Student: The target is L-threonylcarbamoyladenylate synthase from Actinoplanes, possibly a single domain of it: MTISPAGRASRPPAAGRAAPGPHGRLHLVMLYDCAAVADRDRGIAAAVEAAKSGELVVMPTDTVYGVGADAFTPHAITQLHHARGSDRRVPPPVLVGSRHTLDGLVYSLPRAARELADAFWPGALTIIVEHSPSLQWDLGDTGGVIAVRMPLHPVALEVLREVGPMAVTTANRLGSPSPLTAEEAREQLEYSVRVYLEAGPAADPWPSTVVDVTGDVPRVLRTGSIPVEKLRDVVPDLVEGQV

The starting minibinder is: MTNELIQEVAAQVKEIIDKLNISLDDVDRIYETVREFLKENGLEVDEKTVARIVALIRGYGKSSGIP

The predicted pose of the binder on its target:
Amino acid sequence: MTISPAGRASRPPAAGRAAPGPHGRLHLVMLYDCAAVADRDRGIAAAVEAAKSGELVVMPTDTVYGVGADAFTPHAITQLHHARGSDRRVPPPVLVGSRHTLDGLVYSLPRAARELADAFWPGALTIIVEHSPSLQWDLGDTGGVIAVRMPLHPVALEVLREVGPMAVTTANRLGSPSPLTAEEAREQLEYSVRVYLEAGPAADPWPSTVVDVTGDVPRVLRTGSIPVEKLRDVVPDLVEGQV
Amino acid sequence: MTNELIQEVAAQVKEIIDKLNISLDDVDRIYETVREFLKENGLEVDEKTVARIVALIRGYGKSSGIP
Repeated sequence: MTISPAGRASRPPAAGRAAPGPHGRLHLVMLYDCAAVADRDRGIAAAVEAAKSGELVVMPTDTVYGVGADAFTPHAITQLHHARGSDRRVPPPVLVGSRHTLDGLVYSLPRAARELADAFWPGALTIIVEHSPSLQWDLGDTGGVIAVRMPLHPVALEVLREVGPMAVTTANRLGSPSPLTAEEAREQLEYSVRVYLEAGPAADPWPSTVVDVTGDVPRVLRTGSIPVEKLRDVVPDLVEGQV
Repeated sequence: MTNELIQEVAAQVKEIIDKLNISLDDVDRIYETVREFLKENGLEVDEKTVARIVALIRGYGKSSGIP
């Protein structure tokens, strides 16, 4: 049982309830409404503590709500997949709280990747890059590549800055719609997540645009919020592609 | 194996998967199919490369799981 003994000051107005956690212990599952400044600060602190402890957190982004784990905690990655009903071998995307953090994840960043990140981050751009082989993480069968993004949402950026890189997927069970609020995410993921950060309905129904920069020519794998034309303003030889 | 060859293998295996009506959610079958294809074509079965090919076949960059 992990009911906070300081529940007095550290988690006011959030509605908590005891529930079985991923380890079989009872945990308070907390939702914080970040519209109020005091709740936002407490919610972010709770989310950071949860993530650093290997628990899952739901947070808003500038596209859809995400569910995340510390990228360097393998059992939390397993819990992320269990919560979603997804295959542990499929690596989740990684979100970062700063452009500088990406430099620690990659050995050498291609020029196109640098130019795209400089132009569109923070924002709705995800790039697929080769990660450093020396990283002490277990995201699944990465094949040496990861999808990475710096989101444009102040709540997410604060969490990511304090935790470091997080593995973050859309906050839905596989086969169910992506939730537009933290409350909708909680309806799907329930006790699998320790902290839900609510920041209102997702305004943009489009996911991030995804660009693969691991090949000779950058390749758009998914067109989302950023149109290909805007990407070509930065990298003119960028192509669209599918398997 | 070059990135271009990896993409070509992924495309050819994707055609096989489609013809066999293997679901893209059947990750075990996709891995098995990729390994068999590489073996049958005299290509090295390196698990890092297999993972790259599987990710391309399953549409990793198109996944609704990427926010």

Tutor: All structures and binding effects here are model predictions, so experiments could tell a different story.

Student: What does V27->L/P67->H do to the binder?

Tutor: It is predicted to be neutral, so the starting design remains our reference. In helix 2, L27 adds target V90 to valine's contacts with D87 and R89. At the binder's tip, H67 hydrogen-bonds to target T63 but gives up proline's backbone bonds to R149 and R222. The pose shifts, and gains and losses may cancel.

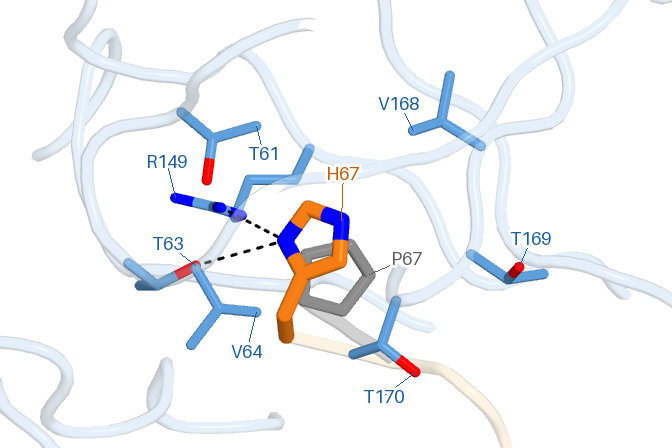
P67->H near target T63, V64 and T170, with the old side chain gray, the new one orange and target residues blue. Only one of the repeated predictions is pictured each time, with dashes for its possible hydrogen bonds; a bond that most other predictions lack is treated as absent in the text.

Student: How about G61->K/S64->E in the terminal loop?

Tutor: Predicted binding is weaker, and the variant cannot be placed reliably. In the reference, G61 lies close to target I128, V210, L221 and R222, while the S64 backbone bonds to target T170. Long, charged side chains may fit poorly here, though either mutation could be responsible.

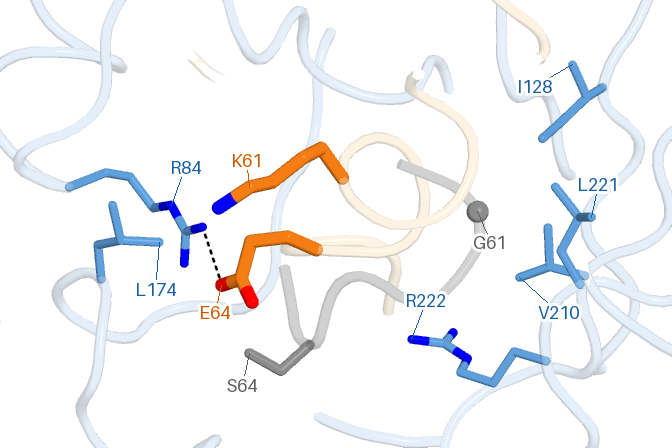
G61->K/S64->E with target I128, V210, L221 and R222.

Student: And N3->D/Y31->R?

Tutor: That pair is expected to hurt. D3, in helix 1, stays against target G215 and gains a salt bridge to R219. In helix 2, R31 replaces tyrosine's packing and hydrogen bond with target D141 by a salt bridge, but also approaches positively charged R89. That repulsion, or lost packing by binder A51 and R52, may outweigh the new charge pairs.

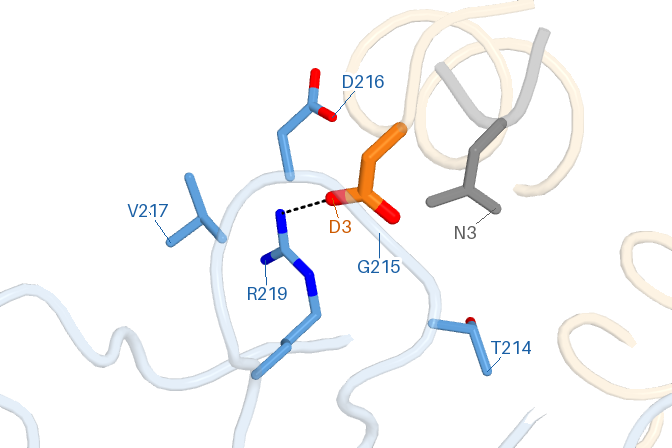
N3->D beside target G215, D216 and R219.

Student: What happens with S63->T alone?

Tutor: The variant has weaker predicted binding and no dependable pose. The backbone of S63 bonds to target R222 in the reference. Threonine keeps the hydroxyl but branches next to the backbone, which may crowd the site or disfavor the loop's shape.

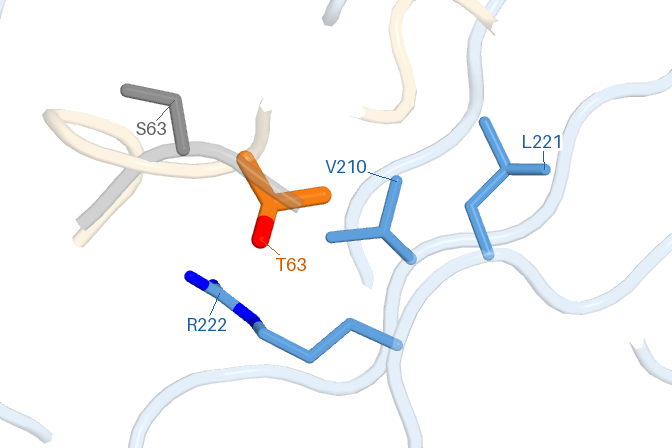
S63->T near target V210, L221 and R222.

Student: What about A51->L in helix 3?

Tutor: This mutation is predicted to be beneficial, and the variant becomes the reference. Leucine rests against target D141, as alanine does, with more nonpolar surface to offer. The pose shifts: binder Q7 now bonds to target D212 and binder R52 meets target E130, while binder Y31 and Y60 lose their bonds to target D141 and P91. The benefit may come from reseating the binder as much as from local filling.

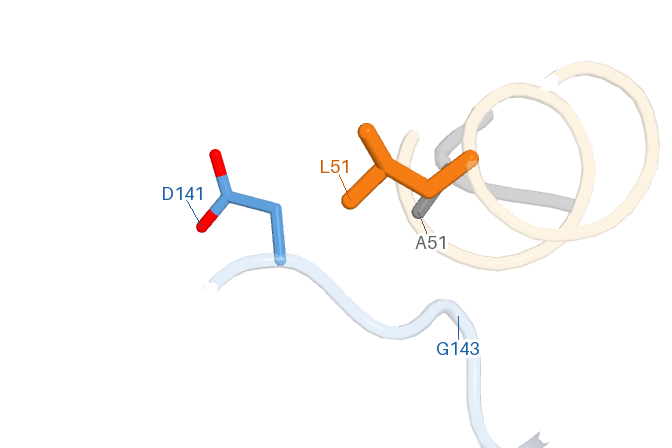
A51->L beside target D141 and G143.

Student: How does D18->E/D28->N compare with that?

Tutor: Predicted binding is weaker. In helix 1, D18 only grazes target Q242, and E18 finds no lasting partner. In helix 2, N28 reduces the salt bridge with target R89 to a hydrogen bond. Losing that charge pair is a plausible cost, but the mutations come together, and binder Y60 also leaves target Q242.

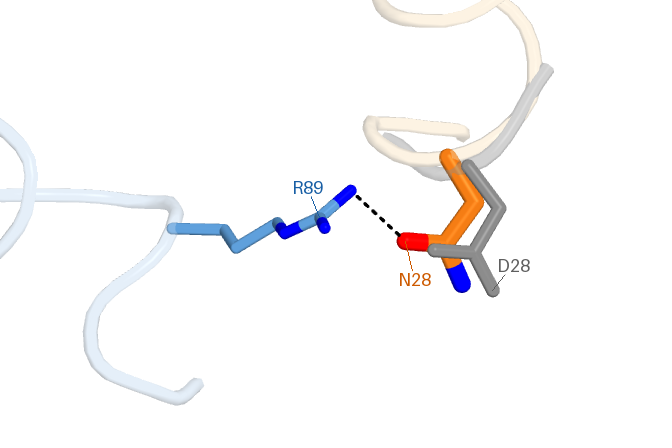
D28->N facing target R89.

Student: And E4->H/S64->Y?

Tutor: They are expected to hurt. In helix 1, H4 bonds to target D216 without glutamate's charge repulsion. In the loop, Y64 leans on target V90, whereas serine just brushes R222. Both look reasonable locally, but the pose moves, pulling binder Q7 off target D212 and binder L56 off target I128, which may cost more.

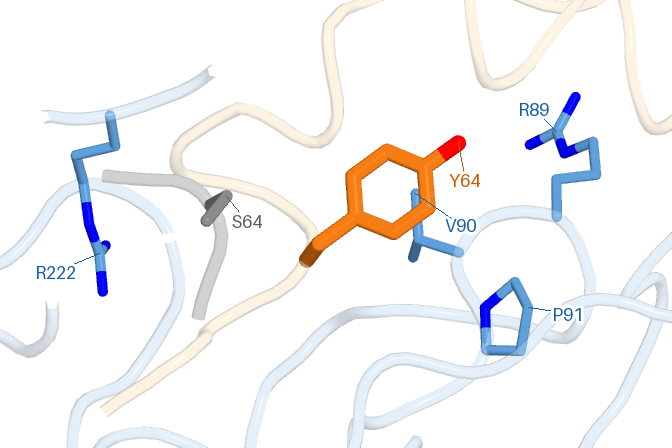
S64->Y among target R89, V90, P91 and R222.

Student: What does E4->K/K48->N do?

Tutor: Predicted binding is much weaker. Lysine might seem to suit the acidic target D216, but K4 hardly reaches it, and glutamate's bond to its backbone disappears. N48, in helix 3, still touches target G143. Again binder Q7 loses target D212 and binder L56 loses target I128, suggesting that these contacts matter.

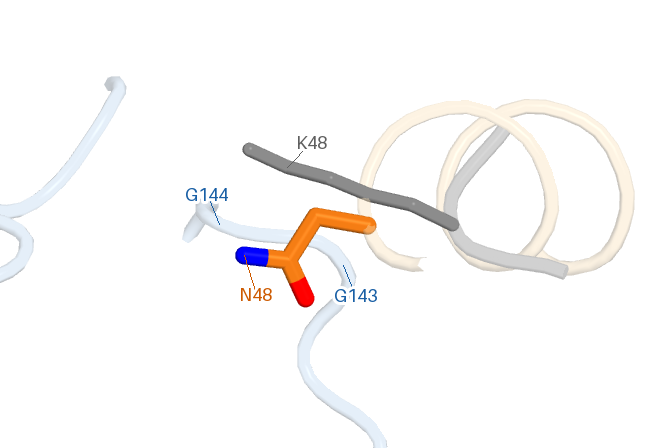
K48->N next to target G143 and G144.

Student: What about Q7->R/L56->M?

Tutor: That is predicted to be strongly deleterious, leaving the pose uncertain. In the reference, Q7 bonds to target D212 from helix 1, while L56 sits against D212 and I128 from helix 3. Arginine could pair with aspartate in principle, but longer, more flexible side chains may spoil this shared fit.

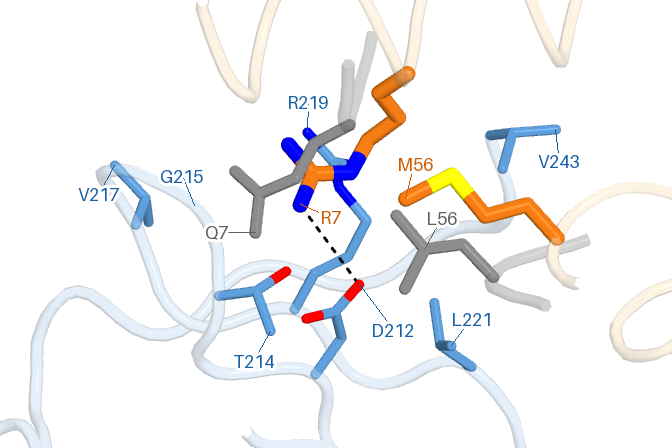
Q7->R/L56->M around target D212, R219 and L221.

Student: How does G59->A/P67->I fare?

Tutor: Predicted binding is stronger, so both mutations enter the reference. A59, like glycine, only skims target I128, V210, L221 and R222, though alanine may steady helix 3. I67 gives up proline's contact with target P93 and its bond to R222, but nestles against T61, V64, V168, T169 and T170, keeping backbone bonds to R149 and S208. Fuller packing in this pocket is a likely contributor, although neither mutation is tested alone.

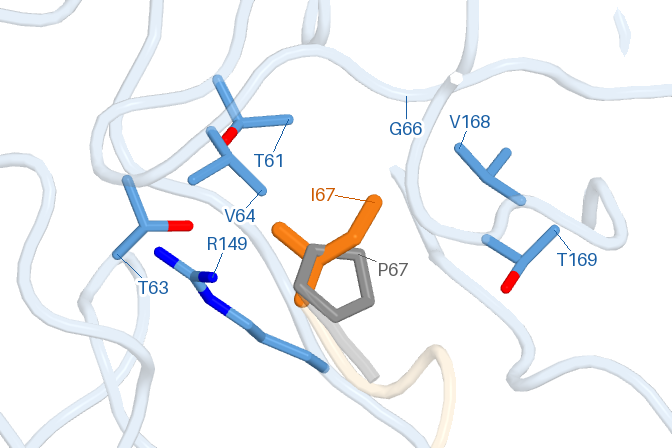
P67->I among target T61, V64, R149, V168 and T169.

Student: And Q7->Y/A11->L in helix 1?

Tutor: These are expected to hurt considerably. Y7 still bonds to target D212 and adds packing with R219, but lacks glutamine's bond to the D212 backbone. L11 reaches target V243, where alanine makes only glancing contacts nearby. Meanwhile, binder N3 loses target E130 and T214, and binder E8 loses its salt bridge to target R219. The added bulk seems to disturb a polar network.

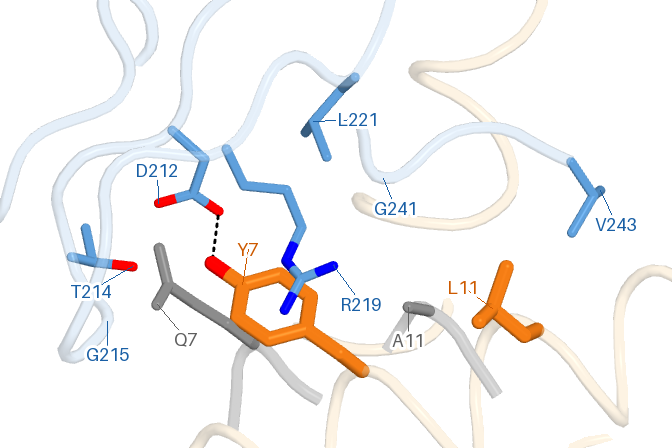
Q7->Y/A11->L near target D212, R219 and V243.

Student: What about R52->E in helix 3?

Tutor: Predicted binding is far weaker, with no trustworthy pose. R52 forms a salt bridge with target E130, bonds to the G143 backbone and lies against V145. Glutamate cannot donate that hydrogen bond and would face a like charge, which probably explains the result.

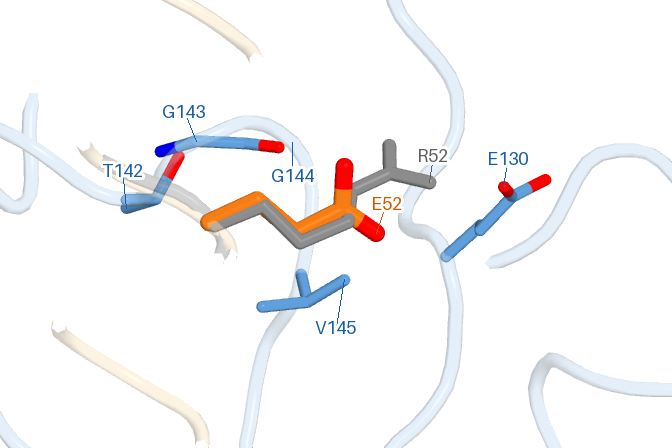
R52->E, laid onto the reference pose, with target E130, G143 and V145.

Student: What happens with A59->E/Y60->Q?

Tutor: The pair is predicted to be highly deleterious, and its placement is unreliable. Glutamate would bring a charge close to the nonpolar target residues I128, V210 and L221. Glutamine removes the Y60 ring, which covers target L221 and G241 while the residue bonds to the G241 backbone. Either change could unsettle the end of helix 3.

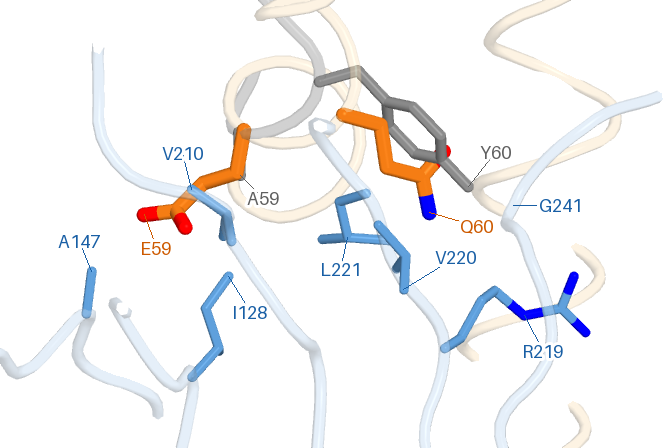
A59->E/Y60->Q, laid onto the reference pose, with target I128, V210, L221 and G241.

Student: And E4->T/A55->I?

Tutor: This is expected to help, and we carry both forward. T4 replaces a repelling charge with hydrogen bonds to the side chain and backbone of target D216. In helix 3, I55 packs against target P91, T142 and V145, a patch that alanine scarcely reaches. Both make chemical sense, but we cannot divide the credit. The earlier histidine and lysine variants also caution that removing the charge at position 4 guarantees nothing.

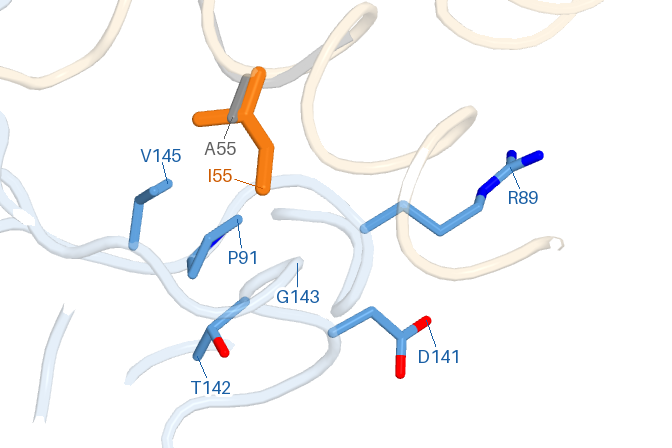
A55->I facing target P91, T142 and V145.

Student: What does K48->E/K62->P do?

Tutor: It is predicted to be neutral, so the reference stands. E48 keeps the contact with target G143 and adds a bond to the G144 backbone. In the loop, P62 remains as marginal to target R222 as lysine is. Binder I67 gains a backbone bond to R222 while binder I55 loses target T142, perhaps an even trade.

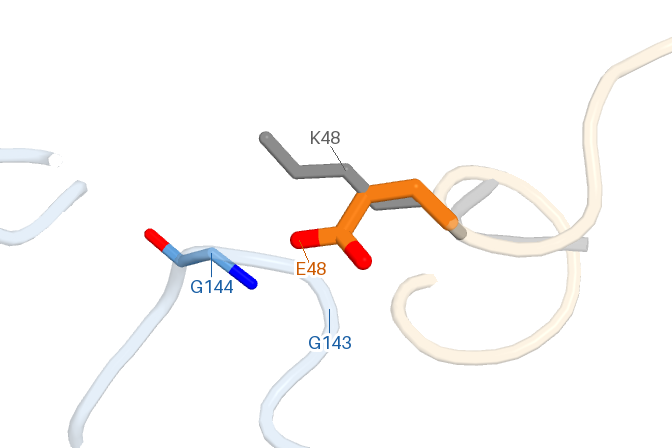
K48->E beside target G143 and G144.

Student: Which design comes out best overall?

Tutor: The one carrying E4->T/A51->L/A55->I/G59->A/P67->I. Its predicted binding is much stronger than that of the starting design, and its interface is modelled with confidence: MTNTLIQEVAAQVKEIIDKLNISLDDVDRIYETVREFLKENGLEVDEKTVLRIVILIRAYGKSSGII

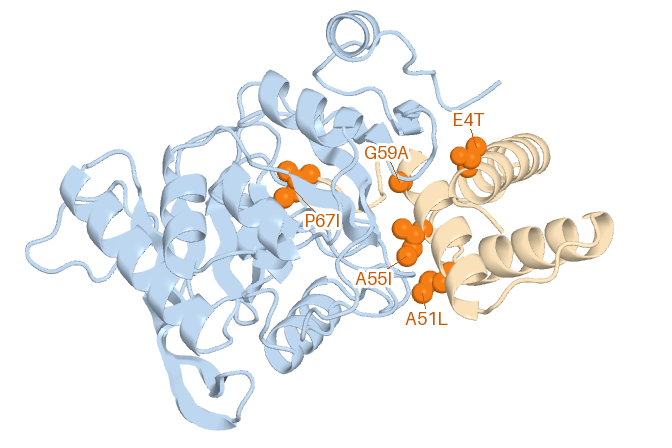
The final complex, with the target pale blue, the binder pale orange and side chains that differ from the start as orange spheres.

Student: So what does this target want from a binder?

Tutor: The predictions favor nonpolar bulk in selected places. On helix 3, L51 and I55 cover the target's D141 to V145 stretch and P91, L56 meets I128, and aromatic Y60 covers L221. At the tip, I66 sits among target P93, T126, A147 and V210, and I67 fills the pocket by V64 and V168, while the loop backbone bonds to R149, T170, S208 and R222.

Around these, the predictions favor well-matched polar groups: positive R52 for target E130, negative D28 for target R89, and the modest, uncharged N3, T4 and Q7 for target E130, D216 and D212, respectively. Binder positions 59, 61, 63 and 64 appear best kept small, while 48 and 62 seem more tolerant.

Avoid reversing the charge at binder position 52, branching at 63, and probably bulk at 7 and 11 or charge at 59, remembering that evidence from paired mutations is less certain. A new contact is not expected to help if making it dislodges the ones already holding the binder in place.